The binder covers one face of a helix on acylphosphatase, where small alanines lie beside a leucine, a glutamate and an arginine, and it extends onto neighbouring loops. It is an 85-residue minibinder that meets this surface mainly with its first two helices.

Target sequence: MPDHSKPATSLVLRVRGKVQGVGYRAAAQAEALRLGLQGWVRNRADGSVEALVAGSEEAVERFVEWSRSGPPAAKVAEVACSPAAEEAPAGPFGVRPTY

Starting binder: DRQLLEFFQQQRKDFEDGKMDDDEAEDVFFIMLFIGGHTTKGLGLPNKYKEEYKRILKGSKKEKRKFVAKNFDYYEKLLLKYVAQ

A model of the two together, with the target as the first chain:
């Protein structure tokens, strides 16, 4: 398999609304893995969910679109995107501790 | 698609080896919902648990663990079928 592991696009998302305690992180991990994205997702102490996603422009765009709805129990009010300052970690997309 | 399948298979192995706490099992429940929850917000694959998981979603972590324990094989088969398409 050709090794094209360097991602083309990286974004940080901050998702606000009724988004913690509804399975958002697990669903985000599953969606990211389905799309082949690198990165991570975590809860923030302010009640938001934060994610770093890296991959092809198309895959990142699909993840952002998904994030506006999230899992069935979520009520997403806002998704704010910004360029990522750091590289996504190697390995499969993961869940990180609350920050 | 293969990354999600491989992740799910590793989750199953960890569960069967006794390495998964209730929080981790709850996360697997939500991944199963992503696989077969009849929603456009996941894979949305049809599944026989359409009514049951609505109740389990509101239930305890222990109830979710019981659902997960019973249904790994079923959801793995759904995911294998999805990847093969």
């Amino acid at each position: 398999m050709p090794d094209h592991s360097k991602p083309a696009t990286s974004l940080v998302l901050r998702v606000r609304g009724k988004v913690q305690g509804v399975g958002y992180r697990a669903a985000a991990q599953a969606e990211a893995l389905r799309l082949g994205l690198q990165g991570w997702v975590r809860n923030r102490a302010d009640g938001s969910v934060e994610a770093l996603v890296a991959g092809s422009e198309e895959a990142v765009e699909r993840f952002v679109e998904w994030s506006r709805s999230g899992p069935p129990a979520a009520k997403v009010a806002e998704v704010a995107c910004s360029p990522a300052a750091e590289e996504a970690p190697a390995g499969p997309f993961g869940v990180r501790p609350t920050y | 698609d293969r990354q999600l399948l491989e992740f799910f298979q590793q989750q199953r192995k960890d569960f069967e080896d006794g390495k998964m706490d209730d929080d981790e099992a709850e996360d697997v429940f939500f991944i199963m919902l992503f696989i077969g929850g009849h929603t456009t917000k996941g894979l949305g694959l049809p599944n026989k648990y359409k009514e049951e998981y609505k109740r389990i979603l509101k239930g305890s972590k222990k109830e979710k663990r019981k659902f997960v324990a019973k249904n790994f094989d079923y959801y793995e088969k759904l995911l294998l079928k999805y990847v093969a398409q």

Binder helix 1 lays Q3, L4 and F7 around target L33. Helix 2 runs from target V22 and G23 past A26 and A30 to E31 and R34, and also reaches target P72. All structures and binding changes here are computed predictions, with nothing measured at the bench. Each candidate makes one or more swaps in the baseline, the best binder so far, and is compared with it.

## Candidate 1: Q3H+F34M+L43D

Q3H+F34M+L43D is predicted to bind worse, so the starting design remains the baseline. The original side chains rest against target L33, A30, E31 and R34. None of the replacements can be placed with confidence, so the contacts cannot show which swap is responsible.

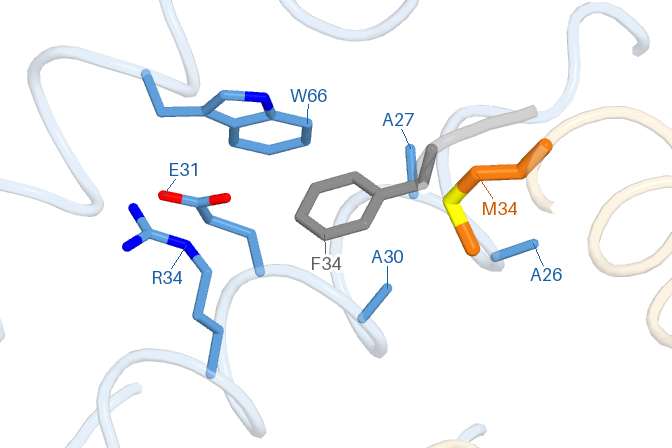
F34M near target A30, E31 and R34, with the old side chain in gray, the new one in orange and target residues in blue. Dashes in these pictures mark polar contacts in a single prediction; some don't hold up in repeat predictions, and the text doesn't count them.

## Candidate 2: F34Y

With F34Y, predicted affinity is much higher, and the swap joins the baseline. Phenylalanine lies against target A30, E31 and R34. Tyrosine keeps a ring on A30 and E31 while adding hydrogen bonds to E31 and R34. A ring tipped with a hydroxyl seems well suited to this nonpolar patch with a charged rim.

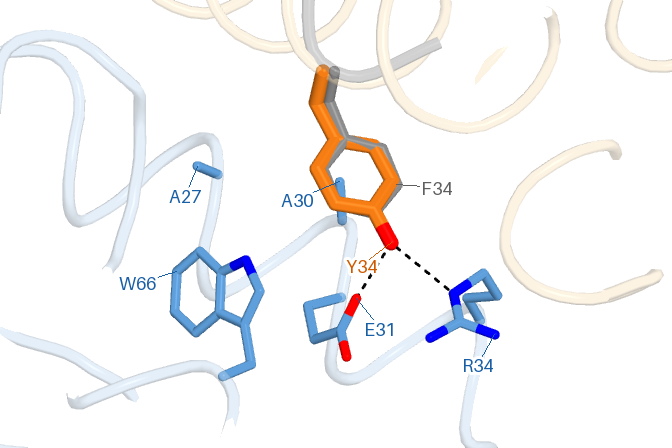
F34Y beside target A30, E31 and R34.

## Candidate 3: D1S

D1S gives a better predicted binder and is kept. Both residues make the same backbone-to-backbone hydrogen bond with target R34, so the contacts leave the gain unexplained.

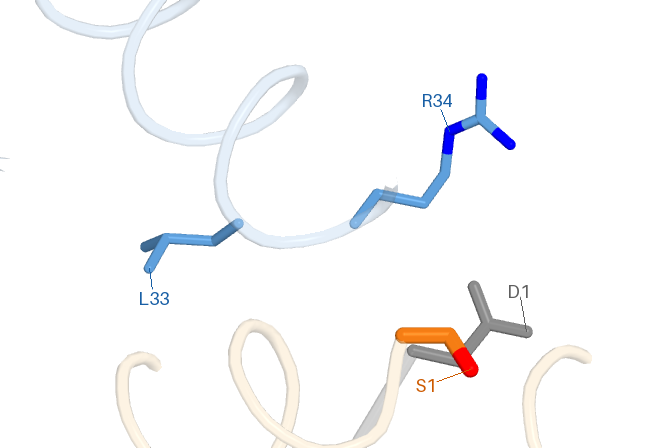
D1S next to target L33 and R34.

## Candidate 4: F30L+H38D+Y82D

Predicted affinity is much lower for F30L+H38D+Y82D, which is dropped. Binder L30 touches target G23 and A26 but gives up V22. Binder H38 and Y82 both hydrogen-bond to target R34 in the baseline, whereas neither aspartate finds a steady partner. Binder Y34 also loses its hydrogen bond to that arginine. Any of these losses could contribute.

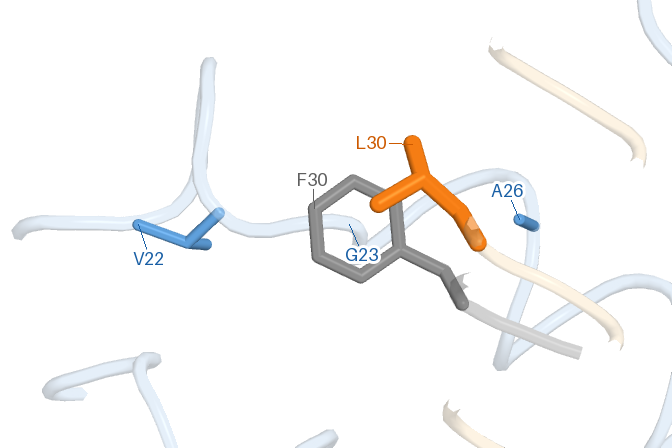
F30L with target V22, G23 and A26.

## Candidate 5: G37E

G37E leaves predicted affinity about the same, and the baseline stands. Glycine has no lasting target contact here and glutamate only grazes target P72, suggesting a position at the edge of the interface.

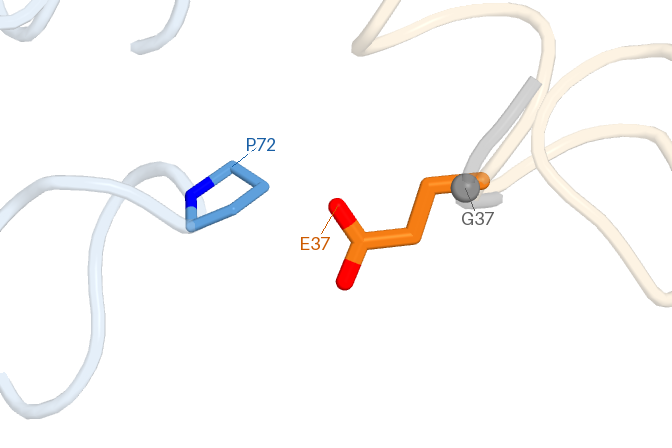
G37E near target P72.

## Candidate 6: F30Y+G37E+G42D

F30Y+G37E+G42D is predicted to bind better, and all three swaps carry forward. Binder Y30 keeps the ring's contacts with target V22 and G23 and, in this model, reaches A26. Positions 37 and 42 have no steady partner before or after. The tyrosine is a plausible source of the gain, but this candidate does not isolate it.

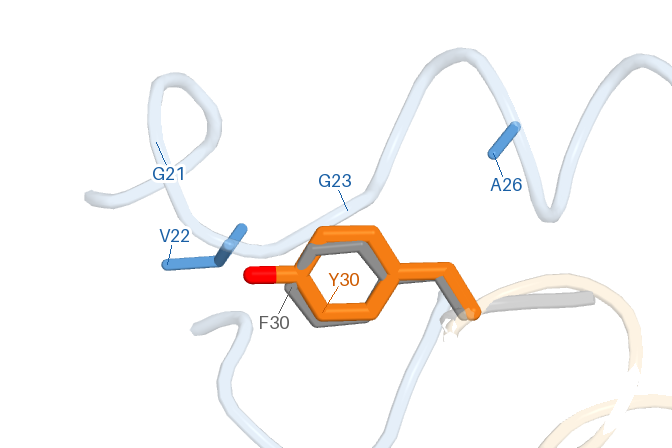
F30Y alongside target G21, V22, G23 and A26.

## Candidate 7: M20L+E63G+L80K

For M20L+E63G+L80K, predicted affinity is essentially unchanged, and the swaps are not kept. Binder position 20 lies in a loop and the other two in helix 4. None engages the target before or after, which fits the neutral result.

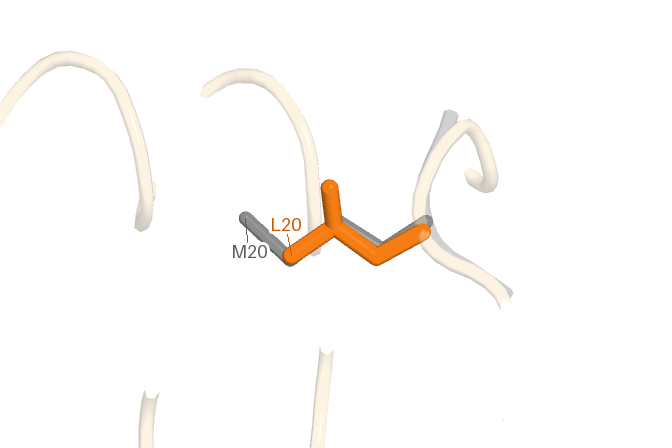
M20L, with no target residue close enough to show.

## Candidate 8: Y82I

Y82I is predicted to bind about as well as the baseline, which keeps its tyrosine. From helix 4, binder Y82 leans on target R34 and hydrogen-bonds to it, while isoleucine does neither. A hydrogen bond seen in a model can apparently be dispensable.

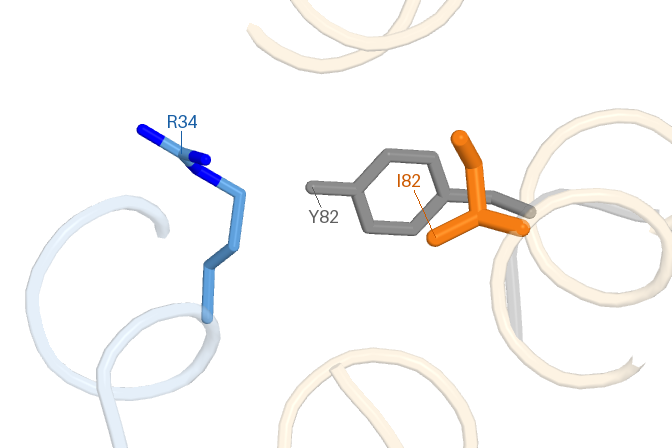
Y82I near target R34.

## Candidate 9: Y34S

Y34S makes a poorer predicted binder and is set aside. Serine only brushes target A27, A30 and E31, losing the ring's packing and the hydrogen bonds to E31 and R34. New contacts elsewhere, including a salt bridge from binder D42 to target R34, do not appear to compensate. The hydroxyl probably needs the ring to carry it within reach.

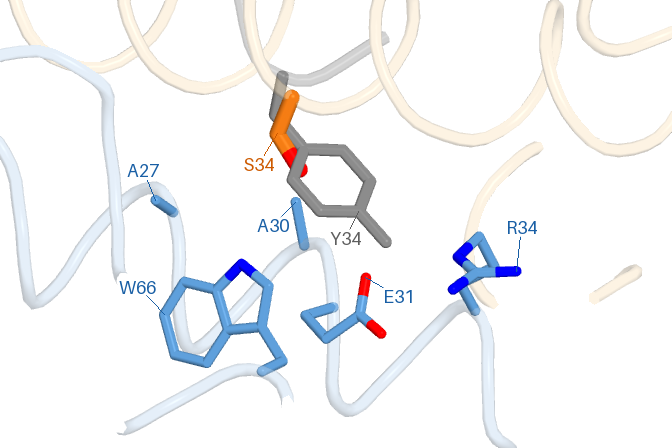
Y34S facing target A27, A30, E31 and R34.

## Candidate 10: Y34G

With Y34G, predicted affinity is far lower, so tyrosine stays. Glycine retains none of its contacts with target A30, E31 and R34. Its flexibility may also destabilize binder helix 2, which could explain why it costs more than serine.

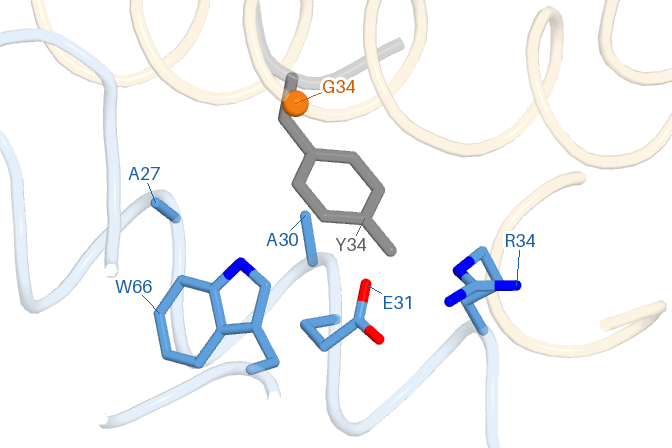
Y34G opposite target A30, E31 and R34.

## Candidate 11: S1V+Y34R+Y82H

S1V+Y34R+Y82H is predicted to bind much worse and is discarded. Binder V1 keeps the backbone hydrogen bond to target R34, while H82 loses contact. The new arginine lies against target A30 and W66 and forms a salt bridge with E31, but also sits close to the positive charge of target R34. Repulsion may offset the salt bridge, though the effects of the three swaps cannot be separated.

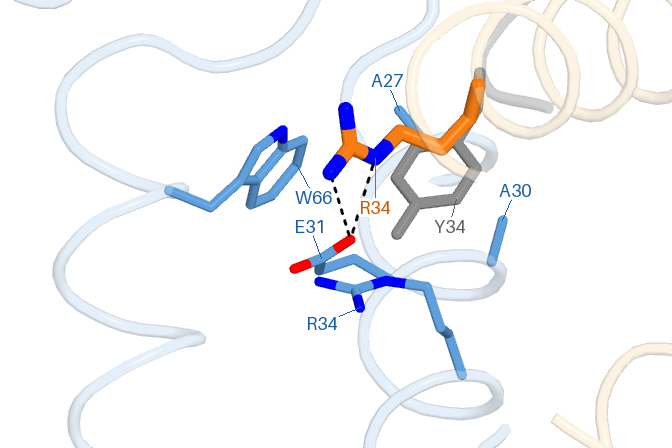
Y34R among target A30, E31, R34 and W66.

## Candidate 12: T39V

Predicted affinity is higher with T39V, which enters the baseline. Threonine has no steady target contact at this stage, and the similarly shaped but nonpolar valine just skims target R34. The benefit may be indirect: binder D42 gains a salt bridge to that arginine as Y82 loses its hydrogen bond to it, and binder S1 shifts its hydrogen bond to the backbone of target L33.

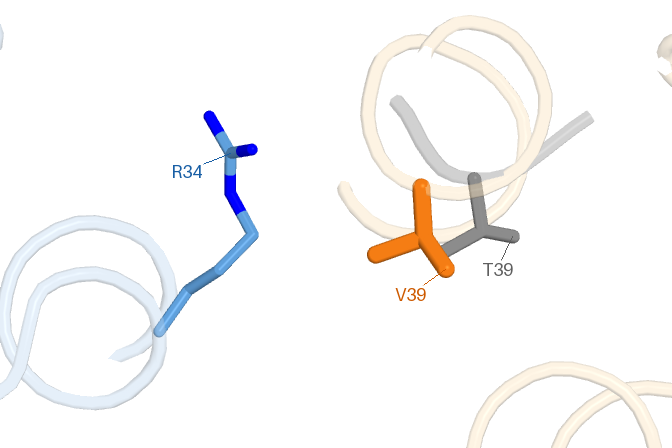
T39V beside target R34.

## Candidate 13: Y30L

Y30L is a much poorer predicted binder and is not adopted. Tyrosine covers target V22 and G23, whereas leucine sits on G23 and A26, and binder I31 loses its own contact with A26. Made alone, this swap suggests that a flat ring fits the loop's exposed glycine and adjacent valine better than a branched side chain does.

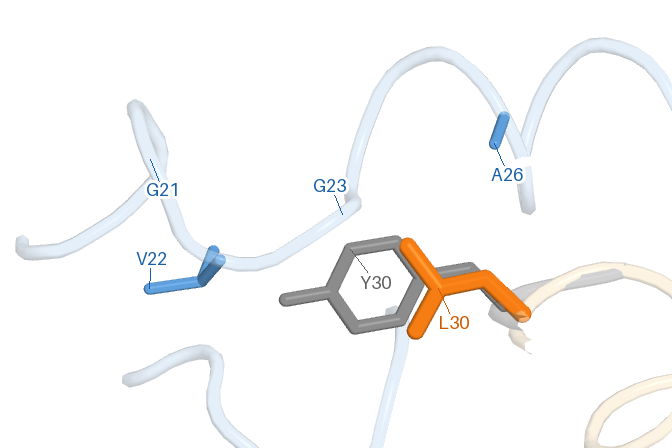
Y30L by target G21, V22, G23 and A26.

## Candidate 14: Q3K+L4M+D42Q

Q3K+L4M+D42Q has far lower predicted affinity, leaving the baseline in place. Binder K3 has only a glancing contact with target L33, and M4 holds target L33 and R34 but loses A30. Neutral Q42 cannot replace the aspartate's salt bridge to target R34. Looser packing and lost charge pairing are both plausible causes.

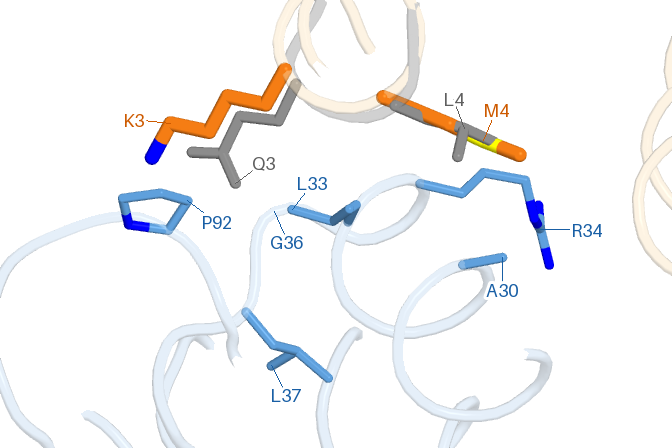
L4M and Q3K near target A30, L33 and R34.

## Candidate 15: Y82E

Y82E has little effect on predicted affinity and is not carried forward. Glutamate replaces packing against target R34 with a salt bridge. That arginine already pairs with binder D42 in the baseline, so another acid may add little. As with isoleucine, position 82 looks tolerant.

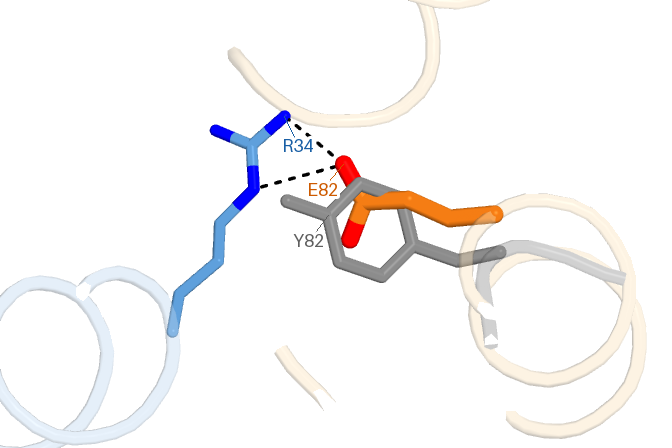
Y82E next to target R34.

## Candidate 16: Y34I

Y34I is predicted to bind far worse, and the baseline holds. Isoleucine nestles against target A27, A30 and W66 but cannot make tyrosine's hydrogen bonds to E31 and R34. Nonpolar packing seems insufficient here, even though binder H38 picks up a hydrogen bond to target E31.

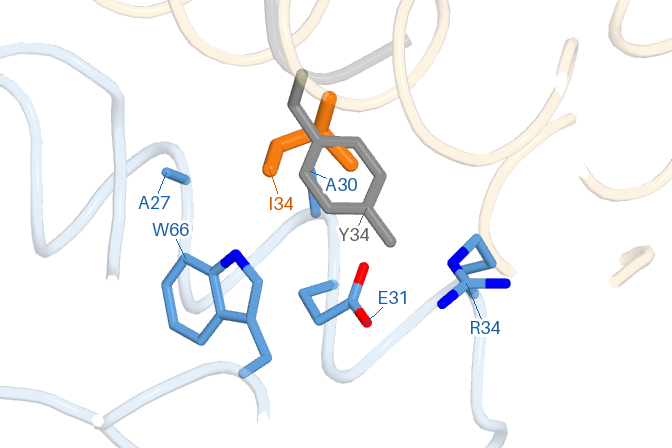
Y34I with target A27, A30, E31 and W66.

## Candidate 17: V39Y

V39Y lowers predicted affinity, so valine remains. Either residue makes only faint contact with target R34, but the arginine's other partners change: binder D42 and Y82 let go, while H38 and the S1 backbone hydrogen-bond to it. The bulkier ring may disturb the arrangement that supports the D42 salt bridge.

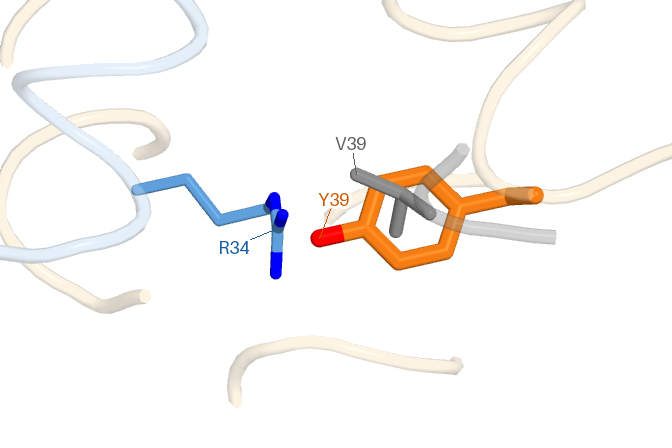
V39Y close to target R34.

## Candidate 18: Y30W

With Y30W, predicted affinity stays roughly level, and the baseline keeps tyrosine. Tryptophan preserves the contacts with target V22 and G23 and adds A26. Together with the leucine result, this suggests that an aromatic face matters here and that extra size adds little.

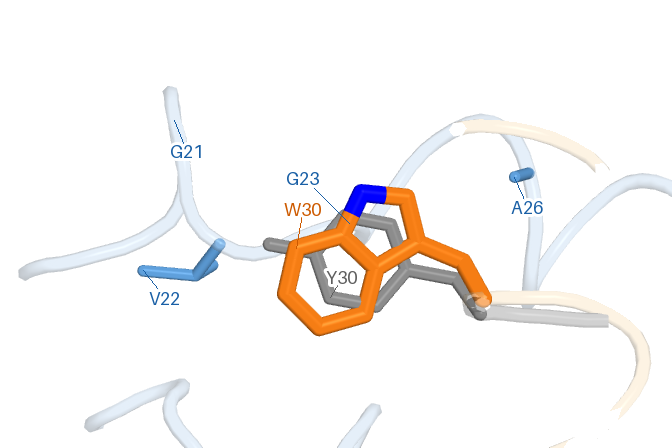
Y30W over target G21, V22, G23 and A26.

## Candidate 19: Y34W

Y34W yields a much poorer predicted binder and is dropped. Tryptophan covers target A27, A30, E31 and R34 and still hydrogen-bonds to E31, but no longer to R34. Binder S1 and Q3 also lose their contacts with target L33. The larger ring probably cannot reproduce tyrosine's geometry and may shift the binder on the target helix.

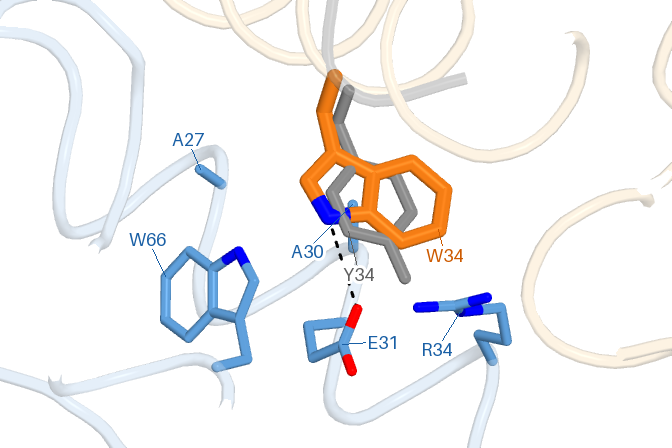
Y34W amid target A27, A30, E31 and R34.

## What the predictions favor

The best design overall is candidate 12, which carries D1S+F30Y+F34Y+G37E+T39V+G42D and is predicted to bind far better than the start.

Final binder: SRQLLEFFQQQRKDFEDGKMDDDEAEDVFYIMLYIGEHVTKDLGLPNKYKEEYKRILKGSKKEKRKFVAKNFDYYEKLLLKYVAQ

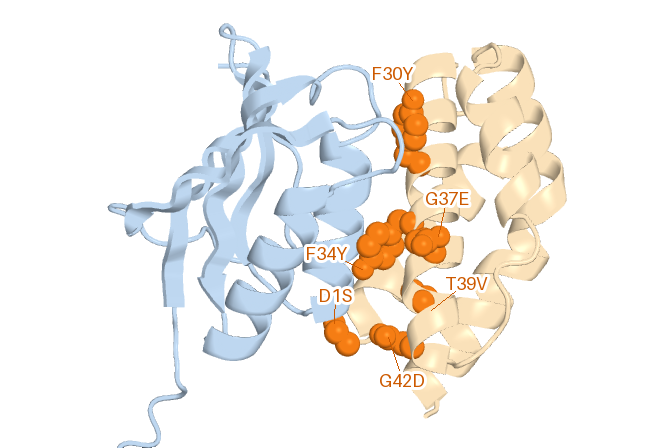
The final complex, with the target in pale blue, the binder in pale orange and side chains that differ from the start as orange spheres.

Above all, the predictions favor tyrosine at binder position 34, where it rests on target A30 and hydrogen-bonds to both E31 and R34. Phenylalanine, serine, glycine, isoleucine and tryptophan all fall short, as do combinations containing methionine or arginine there. Binder position 30 is best given an aromatic ring over target V22 and G23, with tyrosine and tryptophan about equal and leucine one to avoid.

Around these anchors, the models prefer serine to aspartate at binder position 1, and valine to threonine or tyrosine at 39. They also support keeping binder Q3 and L4 against target L33 and an aspartate at 42 opposite target R34, although that evidence comes from combined swaps. Binder positions 37 and 82 tolerate the replacements tried, and the swaps away from the interface bring no predicted gain.